The starting design was a nanobody of 120 residues, modelled against a Bacteroidota ammonia monooxygenase sequence that may represent a single domain of the protein.

Target sequence: MTKFHEIKEGVFVFHCPGCNEIHIVDSRWTFNENVNTPTISPSLLVRYRHPKGHSNKNPAPLGYSGEYVEEVCHSFIKDGAIQFLPDCTHKMAGTTVDIPDFETLHPDWKDL

Starting nanobody: QVQLQESGGGLVQAGGSLRLSCAASGSTFNILLIGWYRQAPGKEREFVAGIFDNGTTIYADSVKGRFTISRDNDTVYLQMNSLKPEDTAVYYCAAYAAGSEGSPEFYAYWGQGTQVTVSS

Computed backbone of the complex, before any changes:
């Protein structure tokens, strides 16, 4: 069971259950070097930016310079669990859940 | 800040090919991973292919051997060959960047998507 998957020296990915996608951690974080029960410090802040109100049905024009929506995933990762802070913009804000096994969810990344 | 613009989508017959482009602009030097996701109607978004800053590529098993991701400076391409109706989806470019402020933050940037439709 591997929650953190190393993609290159000192750079790890994991599956965030709040965002349902990968997050990346690098040497800027202190890491307990345990990929099965990872602990990092400080908190992890991930900011998502995309054009406000645009989708495949109403795509933003080429060179869009208007307003962007910022979505936030802010967490502590301790002993293999992810604790989402209240400022997260997803439904798991303020909860703590176990980080899933990376290779089970992303088998196509195993050969990295 | 990074801006992503997808292009190259369209309608194609099964067995055909398309080439998608993702042009990145702005503070692109901090991008660690850039790639493609897709979302078909009624399905969850799924990873398709990615390319790291060191040139390493990753492919979803469903597209291996048919799709090729490549990069030329700030533009990433997805060559899609032997297309199947199951490849019909909106294809999104996404970029993961470390940020330029020196703080321990990560940024995920998304484009607006480009429609690919494969008719049988």
């Amino acid at each position: 069971m591997t929650k953190f998957h190393e993609i290159k020296e000192g750079v790890f990915v994991f599956h965030c259950p709040g965002c349902n996608e990968i997050h990346i951690v690098d040497s800027r974080w202190t890491f307990n070097e345990n990929v099965n029960t990872p602990t990092i410090s400080p908190s992890l802040l991930v900011r998502y930016r995309h054009p406000k109100g645009h989708s495949n049905k109403n795509p933003a024009p080429l060179g869009y310079s208007g307003e962007y929506v910022e979505e936030v995933c802010h967490s502590f990762i301790k002993d293999g669990a992810i604790q989402f802070l209240p400022d997260c913009t997803h439904k798991m804000a303020g909860t703590t859940v176990d980080i899933p096994d990376f290779e089970t969810l992303h088998p196509d990344w195993k050969d990295l | 800040q990074v801006q992503l613009q997808e292009s190259g989508g369209g309608l194609v017959q099964a067995g055909g090919s398309l080439r998608l482009s993702c042009a990145a602009s702005g503070s692109t030097f901090n991008i660690l991973l850039i790639g493609w996701y897709r979302q078909a109607p009624g399905k969850e978004r799924e990873f398709v292919a990615g390319i790291f800053d060191n040139g390493t590529t990753i492919y979803a098993d469903s597209v291996k051997g048919r799709f090729t991701i490549s990069r030329d400076n700030d533009t990433v391409y997805l060559q899609m060959n032997s297309l199947k109706p199951e490849d019909t989806a909106v294809y999104y470019c996404a970029a993961y960047a470390a940020g330029s402020e020196g703080s321990p933050e990560f940024y995920a940037y998304w484009g607006q998507g480009t429609q690919v439709t494969v008719s049988s």

Residues are numbered sequentially along each chain, not by an antibody scheme. The binder's CDR3 lay along a target strand, with the backbones of F106 and A108 hydrogen-bonded to the segment bearing target L45 and R47. Nearby, binder Y96 rested on target I22 and I24. In CDR2, F52 and I58 met target W109 and L112, and D53 formed a salt bridge with target K8.

All structures and effects on binding were computed rather than measured, each verdict reflecting how a structure prediction model rated the interface. Every step was made on the running best, initially the starting design.

The first change was L33→P in CDR1, where the leucine grazed target I22 and W109. As a result, predicted affinity was lost, and the starting design stayed. The variant could not be placed reliably, so no contacts explained the loss, though proline may have distorted the loop.

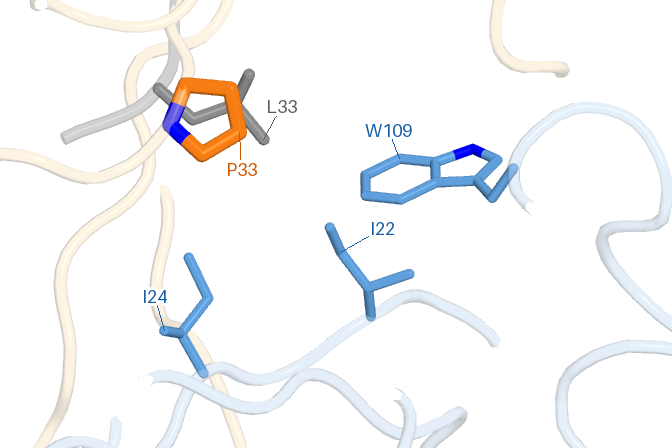
L33→P laid onto the earlier pose, with the old side chain in gray, the new one in orange, and target I22, I24 and W109 in blue. Each close-up shows one of several predicted models, with close polar atoms joined by dashes; the text follows the consensus of the predictions, so the two can differ.

F52→I replaced a CDR2 ring that lay against target I7, W109 and L112. The binder with this change was predicted to outbind the running best by a wide margin, and took its place. Isoleucine kept only the I7 contact, while binder L33 gained packing on target I24. The smaller side chain probably let the neighbouring surfaces settle together.

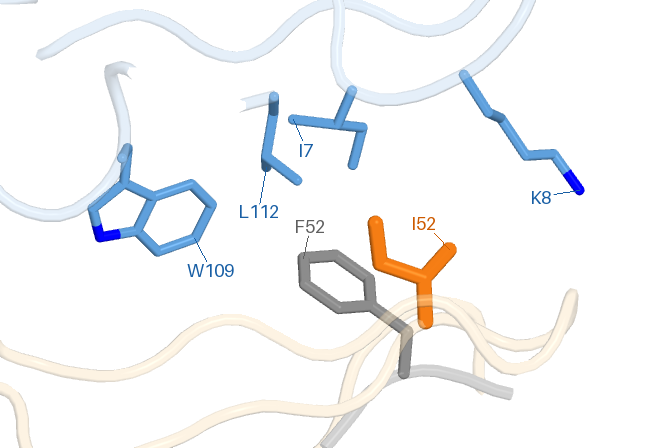
F52→I beside target I7, K8, W109 and L112.

S103→G and F106→V came together in CDR3. The serine's backbone bonded to target R28, and the phenylalanine covered target I24, D26 and W29. In comparison to the running best, the variant showed a large loss of predicted affinity. Valine preserved the strand pairing but no longer packed on D26, and glycine lost the bond to R28. A looser loop or poorer filling could have been responsible.

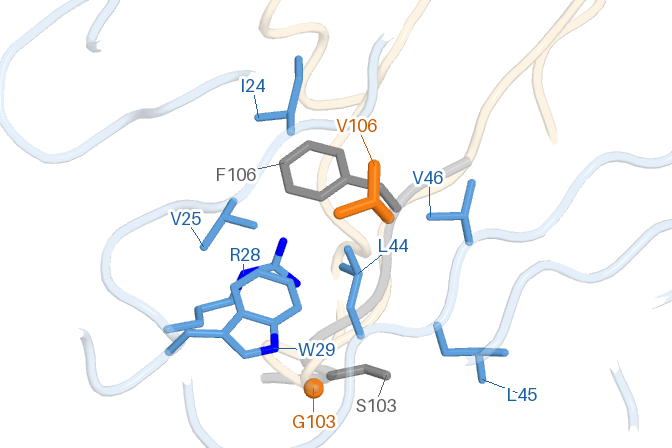
F106→V and S103→G among target I24, R28, W29 and L45.

L33→E put a carboxylate where leucine now leaned on target I24 and W109. This amounted to a severe downgrade to modelled binding. No dependable pose emerged, but the cost of stripping water from a charge between nonpolar side chains was a plausible cause.

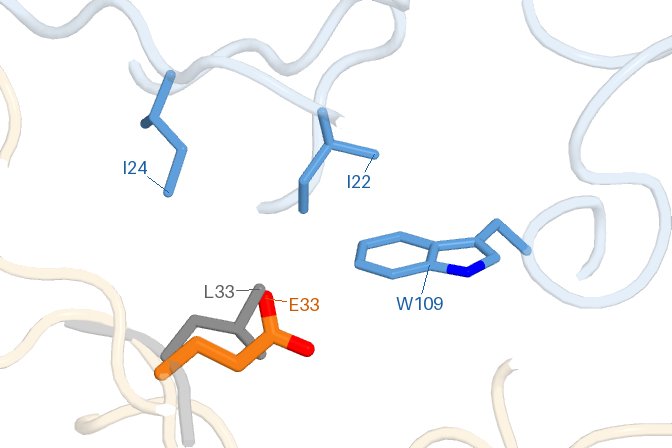
L33→E laid onto the earlier pose, near target I22, I24 and W109.

Y96→S shortened the CDR3 residue that hydrogen-bonded to target E21 and rested on I22 and I24. By prediction, it rendered the binder far less potent at binding than the running best. Serine only brushed I24, and the pose shifted. Tyrosine apparently anchored the binder by spanning a nonpolar patch and delivering a hydroxyl to its edge.

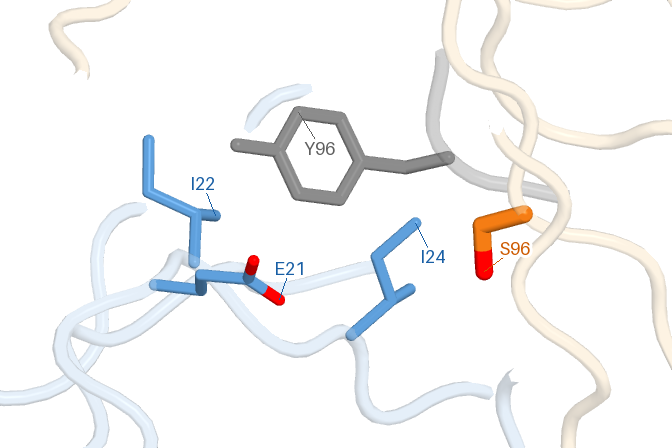
Y96→S opposite target E21, I22 and I24.

S100→N altered a CDR3 residue with only a glancing contact to target R28. Had it gone ahead, the running best would have been roughly matched in computed binding, so serine stayed. Asparagine was just as marginal to R28, suggesting that neither side chain did much at the interface.

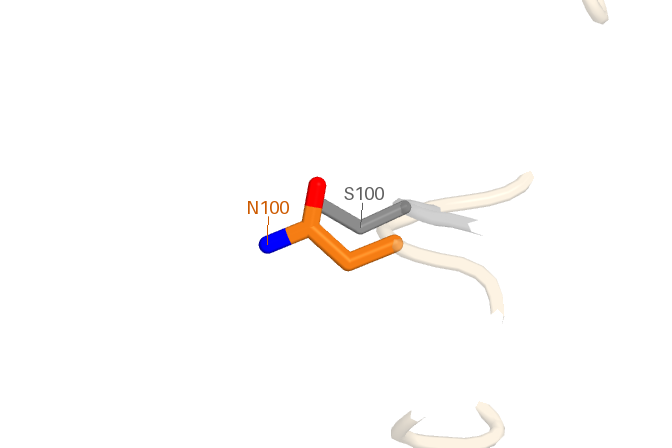
S100→N, with no target residue close enough to be drawn.

D53→Y and N54→Y were paired in CDR2, where the aspartate held the salt bridge to target K8 and the asparagine skimmed the same lysine. As a result, much predicted affinity was lost. The variant had no trustworthy placement. Removal of the charge pair, added bulk or an altered turn could each have contributed.

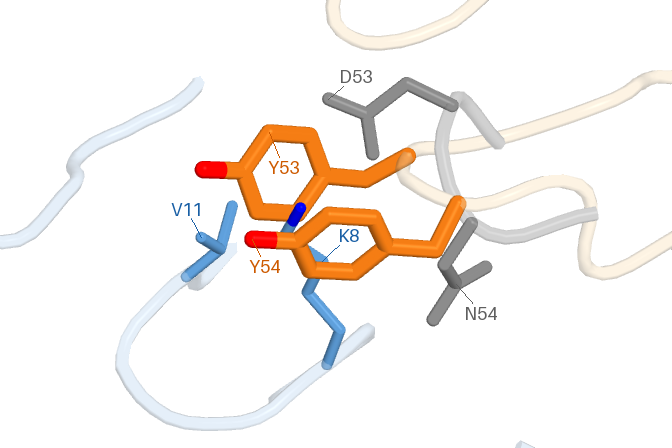
D53→Y and N54→Y laid onto the earlier pose, near target K8 and V11.

N54→G then changed only the asparagine at the fringe of target K8. This binder was predicted to underperform the running best badly. Glycine made no lasting target contact, but so small a difference did not explain so large a loss. Asparagine may have helped shape the turn that presented binder D53.

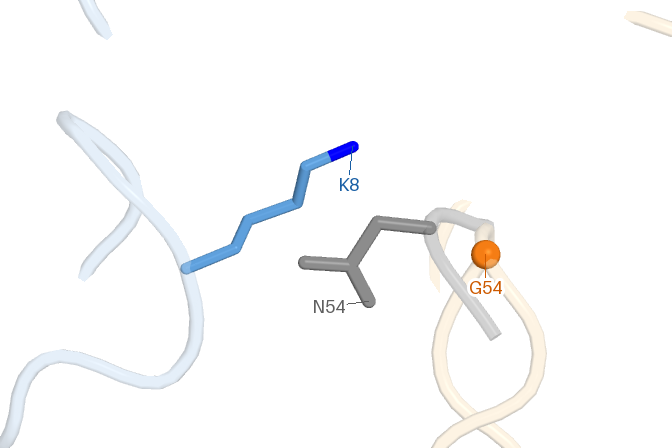
N54→G near target K8.

The next step combined L32→Y, at a CDR1 leucine resting on target I24, with T56→V, at a CDR2 threonine just reaching target L112. Compared with the running best, the variant showed a loss of computed affinity. Tyrosine kept I24 and added packing and a hydrogen bond with target D26, while valine remained peripheral. Binder Y92 gained contact with target P59, but binder L33 came off I24. The larger ring may have displaced its neighbour, although neither change was tested alone.

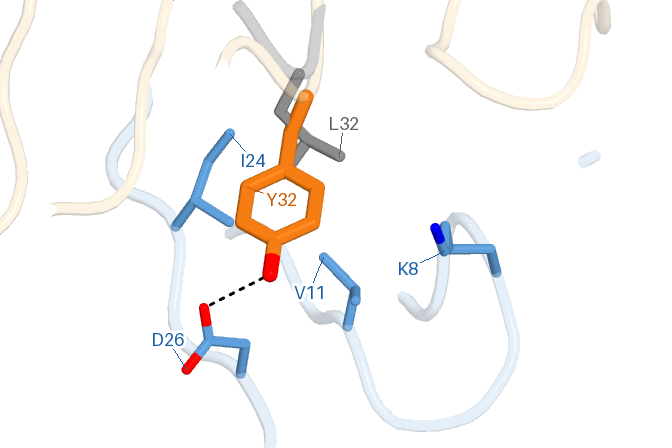
L32→Y with target K8, V11, I24 and D26.

L32→H and Y96→G replaced residues that both lay on target I24, the tyrosine also engaging E21 and I22. The pair was a major downgrade to predicted binding, and its pose was uncertain. Given the earlier serine result, losing the tyrosine may have sufficed, and the histidine's share remained unknown.

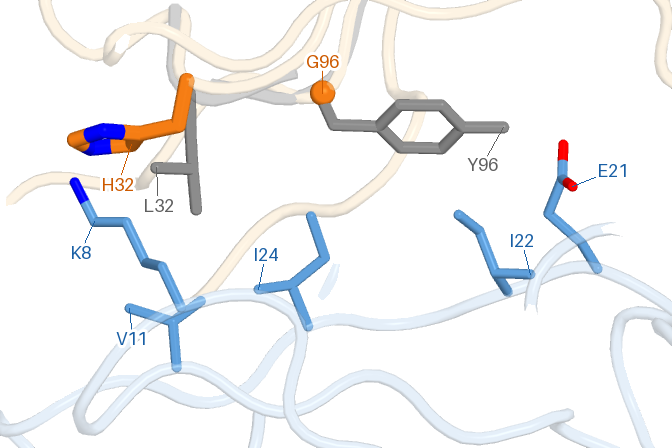
L32→H and Y96→G laid onto the earlier pose, near target K8, E21, I22 and I24.

F106→E exchanged the ring over target I24, D26 and W29 for an acid. The change was expected to make the binder less potent at binding than the running best. Glutamate kept the strand pairing, lay against target H23, I24 and V46, and hydrogen-bonded to the I24 backbone, while binder W110 reached target E21. These gains probably failed to repay the partial burial of a charge.

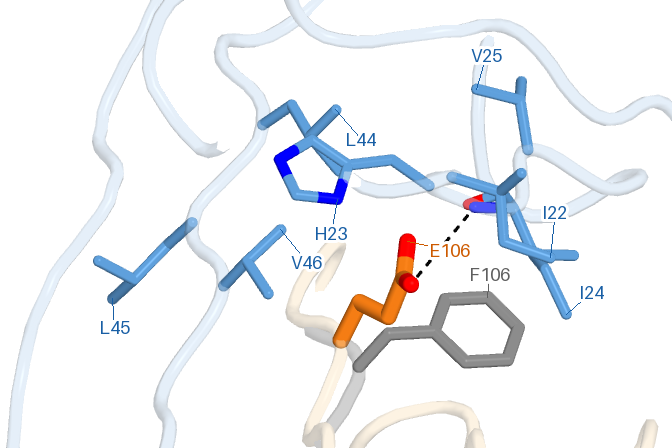
F106→E among target H23, I24, L45 and V46.

S103→F enlarged the residue whose backbone bonded to target R28. Had it been adopted, predicted binding would have about equalled that of the running best, which was retained. Phenylalanine made the same bond and added no packing, consistent with a position that worked mainly through its main chain.

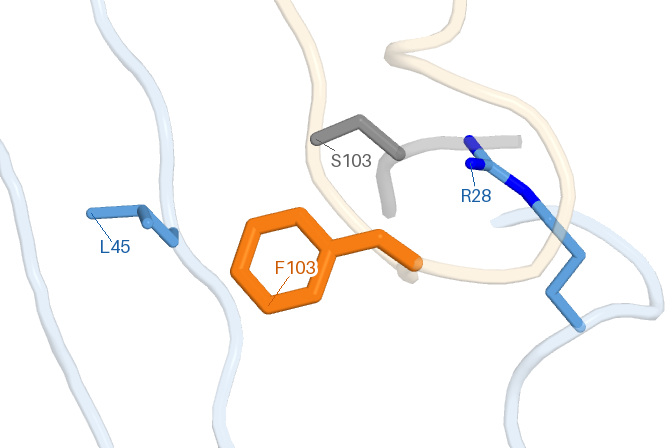
S103→F near target R28 and L45.

F106→N placed a small amide where the ring covered target I24, D26 and W29. As a result, predicted affinity was gained, and this variant became the running best. Asparagine kept the strand pairing and hydrogen-bonded to target R28 and the I24 backbone, while binder I52 picked up target L112. The site evidently offered polar partners that phenylalanine could not use, and a neutral amide could presumably satisfy them at less cost than glutamate.

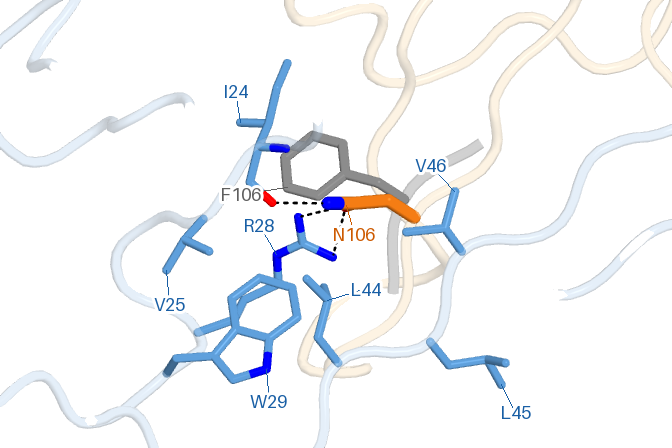
F106→N among target I24, R28, W29 and L45.

N106→A and Y107→Q changed that new asparagine, bonded to target I24 and R28, and the adjacent tyrosine, which lay on target R47. The binder with both was predicted to fall far short of the running best. Alanine retained only the strand pairing, and glutamine scarcely met R47. Binder S103 lost its bond to R28 and binder A108 its packing on target Y48, though binder E44 gained a salt bridge to target K57. Backbone pairing seemed to need side-chain support from one or both positions.

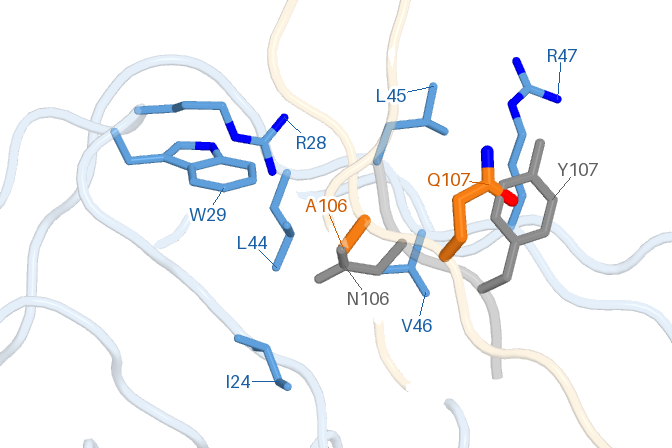
N106→A and Y107→Q with target I24, R28, L45 and R47.

T56→R and P104→F followed. The threonine lay at the edge of target L112, and the proline sat on target W29 and P42. In comparison to the running best, this binder showed a gain in predicted affinity, and both changes were carried forward. Arginine packed against L112. Phenylalanine kept the proline's partners, added target R28 and formed a backbone hydrogen bond with target L45, plausibly through the NH that proline lacks. Binder S103 gained a further bond to R28 and binder V90 met target L62, while binder A108 left target Y48. Either change could have supplied the benefit.

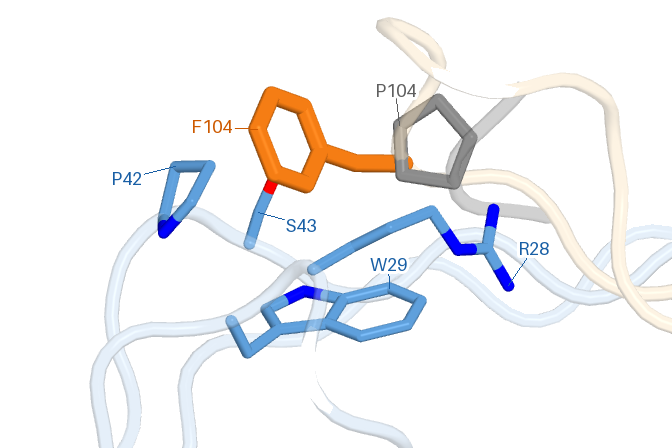
P104→F against target R28, W29, P42 and S43.

L33→W was joined with E101→K. The leucine by then packed only against target W109, and the CDR3 glutamate grazed target R28. Together they were a downgrade to computed binding. Tryptophan still met W109, and lysine found no stable partner. Binder I52 lost target L112, and binder S103 lost its added bond to R28. Crowding by the indole or repulsion between lysine and R28 might have been the cause.

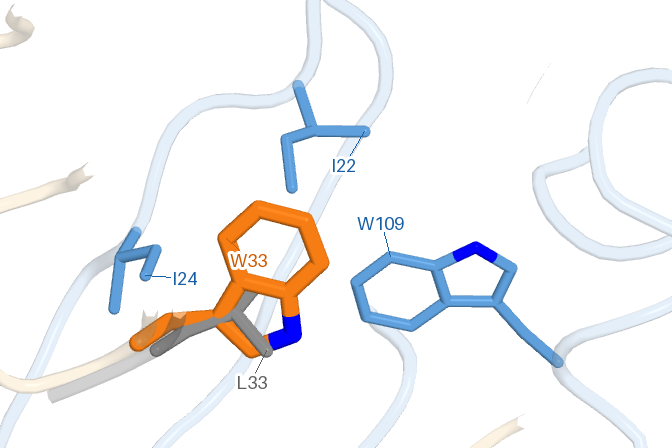
L33→W near target I22, I24 and W109.

L33→I swapped the same leucine on target W109 for its isomer. By prediction, the binder was about equally potent at binding, and leucine was kept. Isoleucine reached target I7 and I24 as well as W109, and binder A108 regained target Y48. The wider contact brought no clear benefit, suggesting that either medium-sized aliphatic residue met the need.

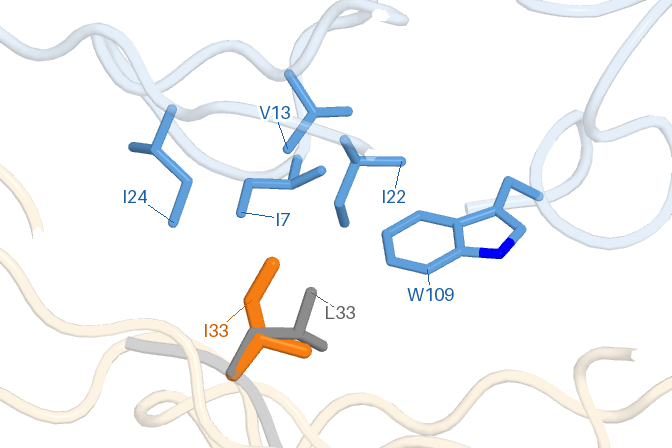
L33→I among target I7, V13, I22, I24 and W109.

T57→N and E105→Y were made together. The CDR2 threonine hardly reached target L112, whereas the CDR3 glutamate lay on target L45, formed a salt bridge with R47 and bonded through its backbone to R28. Had the pair gone ahead, the running best would have remained the better predicted binder. Tyrosine preserved the packing and backbone bond but not the salt bridge, and asparagine stayed marginal. The missing charge pair was the likelier cause, though it was not isolated.

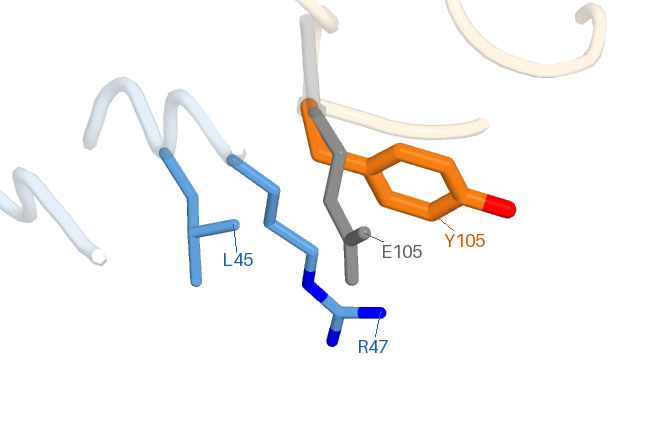
E105→Y beside target L45 and R47.

The best design overall carried F52→I, T56→R, P104→F and F106→N. It was predicted to bind far better than the start, and its interface was modelled with confidence.

Final nanobody: QVQLQESGGGLVQAGGSLRLSCAASGSTFNILLIGWYRQAPGKEREFVAGIIDNGRTIYADSVKGRFTISRDNDTVYLQMNSLKPEDTAVYYCAAYAAGSEGSFENYAYWGQGTQVTVSS

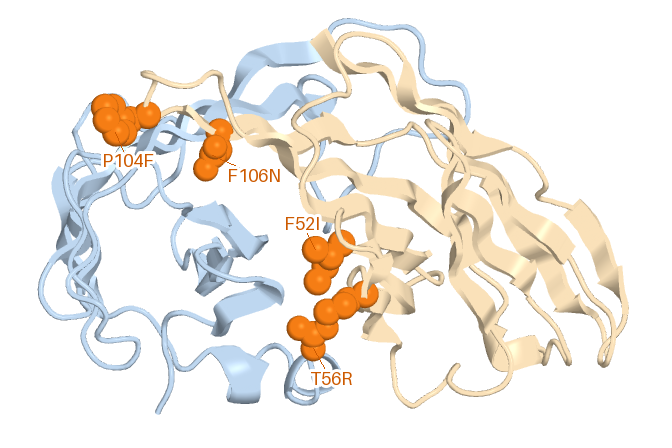
The whole final complex, with the target in pale blue, the binder in pale orange and the side chains that differ from the start as orange spheres.

Against this target, the predictions favored a CDR3 paired backbone to backbone with the strand bearing target L45 and R47, and supported by suitable side chains. These were a neutral amide at binder position 106 for target R28 and the I24 backbone and, on the evidence of paired changes, phenylalanine at 104, an acid at 105 and tyrosine at 107. They also favored binder Y96 across target E21, I22 and I24, and medium-sized aliphatic residues at binder positions 33 and 52, facing target W109 and I7. In CDR2, the preferred binder kept N54 beside the salt bridge from D53 to target K8, and had arginine at 56 against target L112. Binder positions 100 and 103 tolerated the single substitutions tried. The predictions argued against proline or an acid at 33, an acid at 106, glycine at 54 and a small residue at 96, and less certainly against large rings at 32, 33, 53 and 54.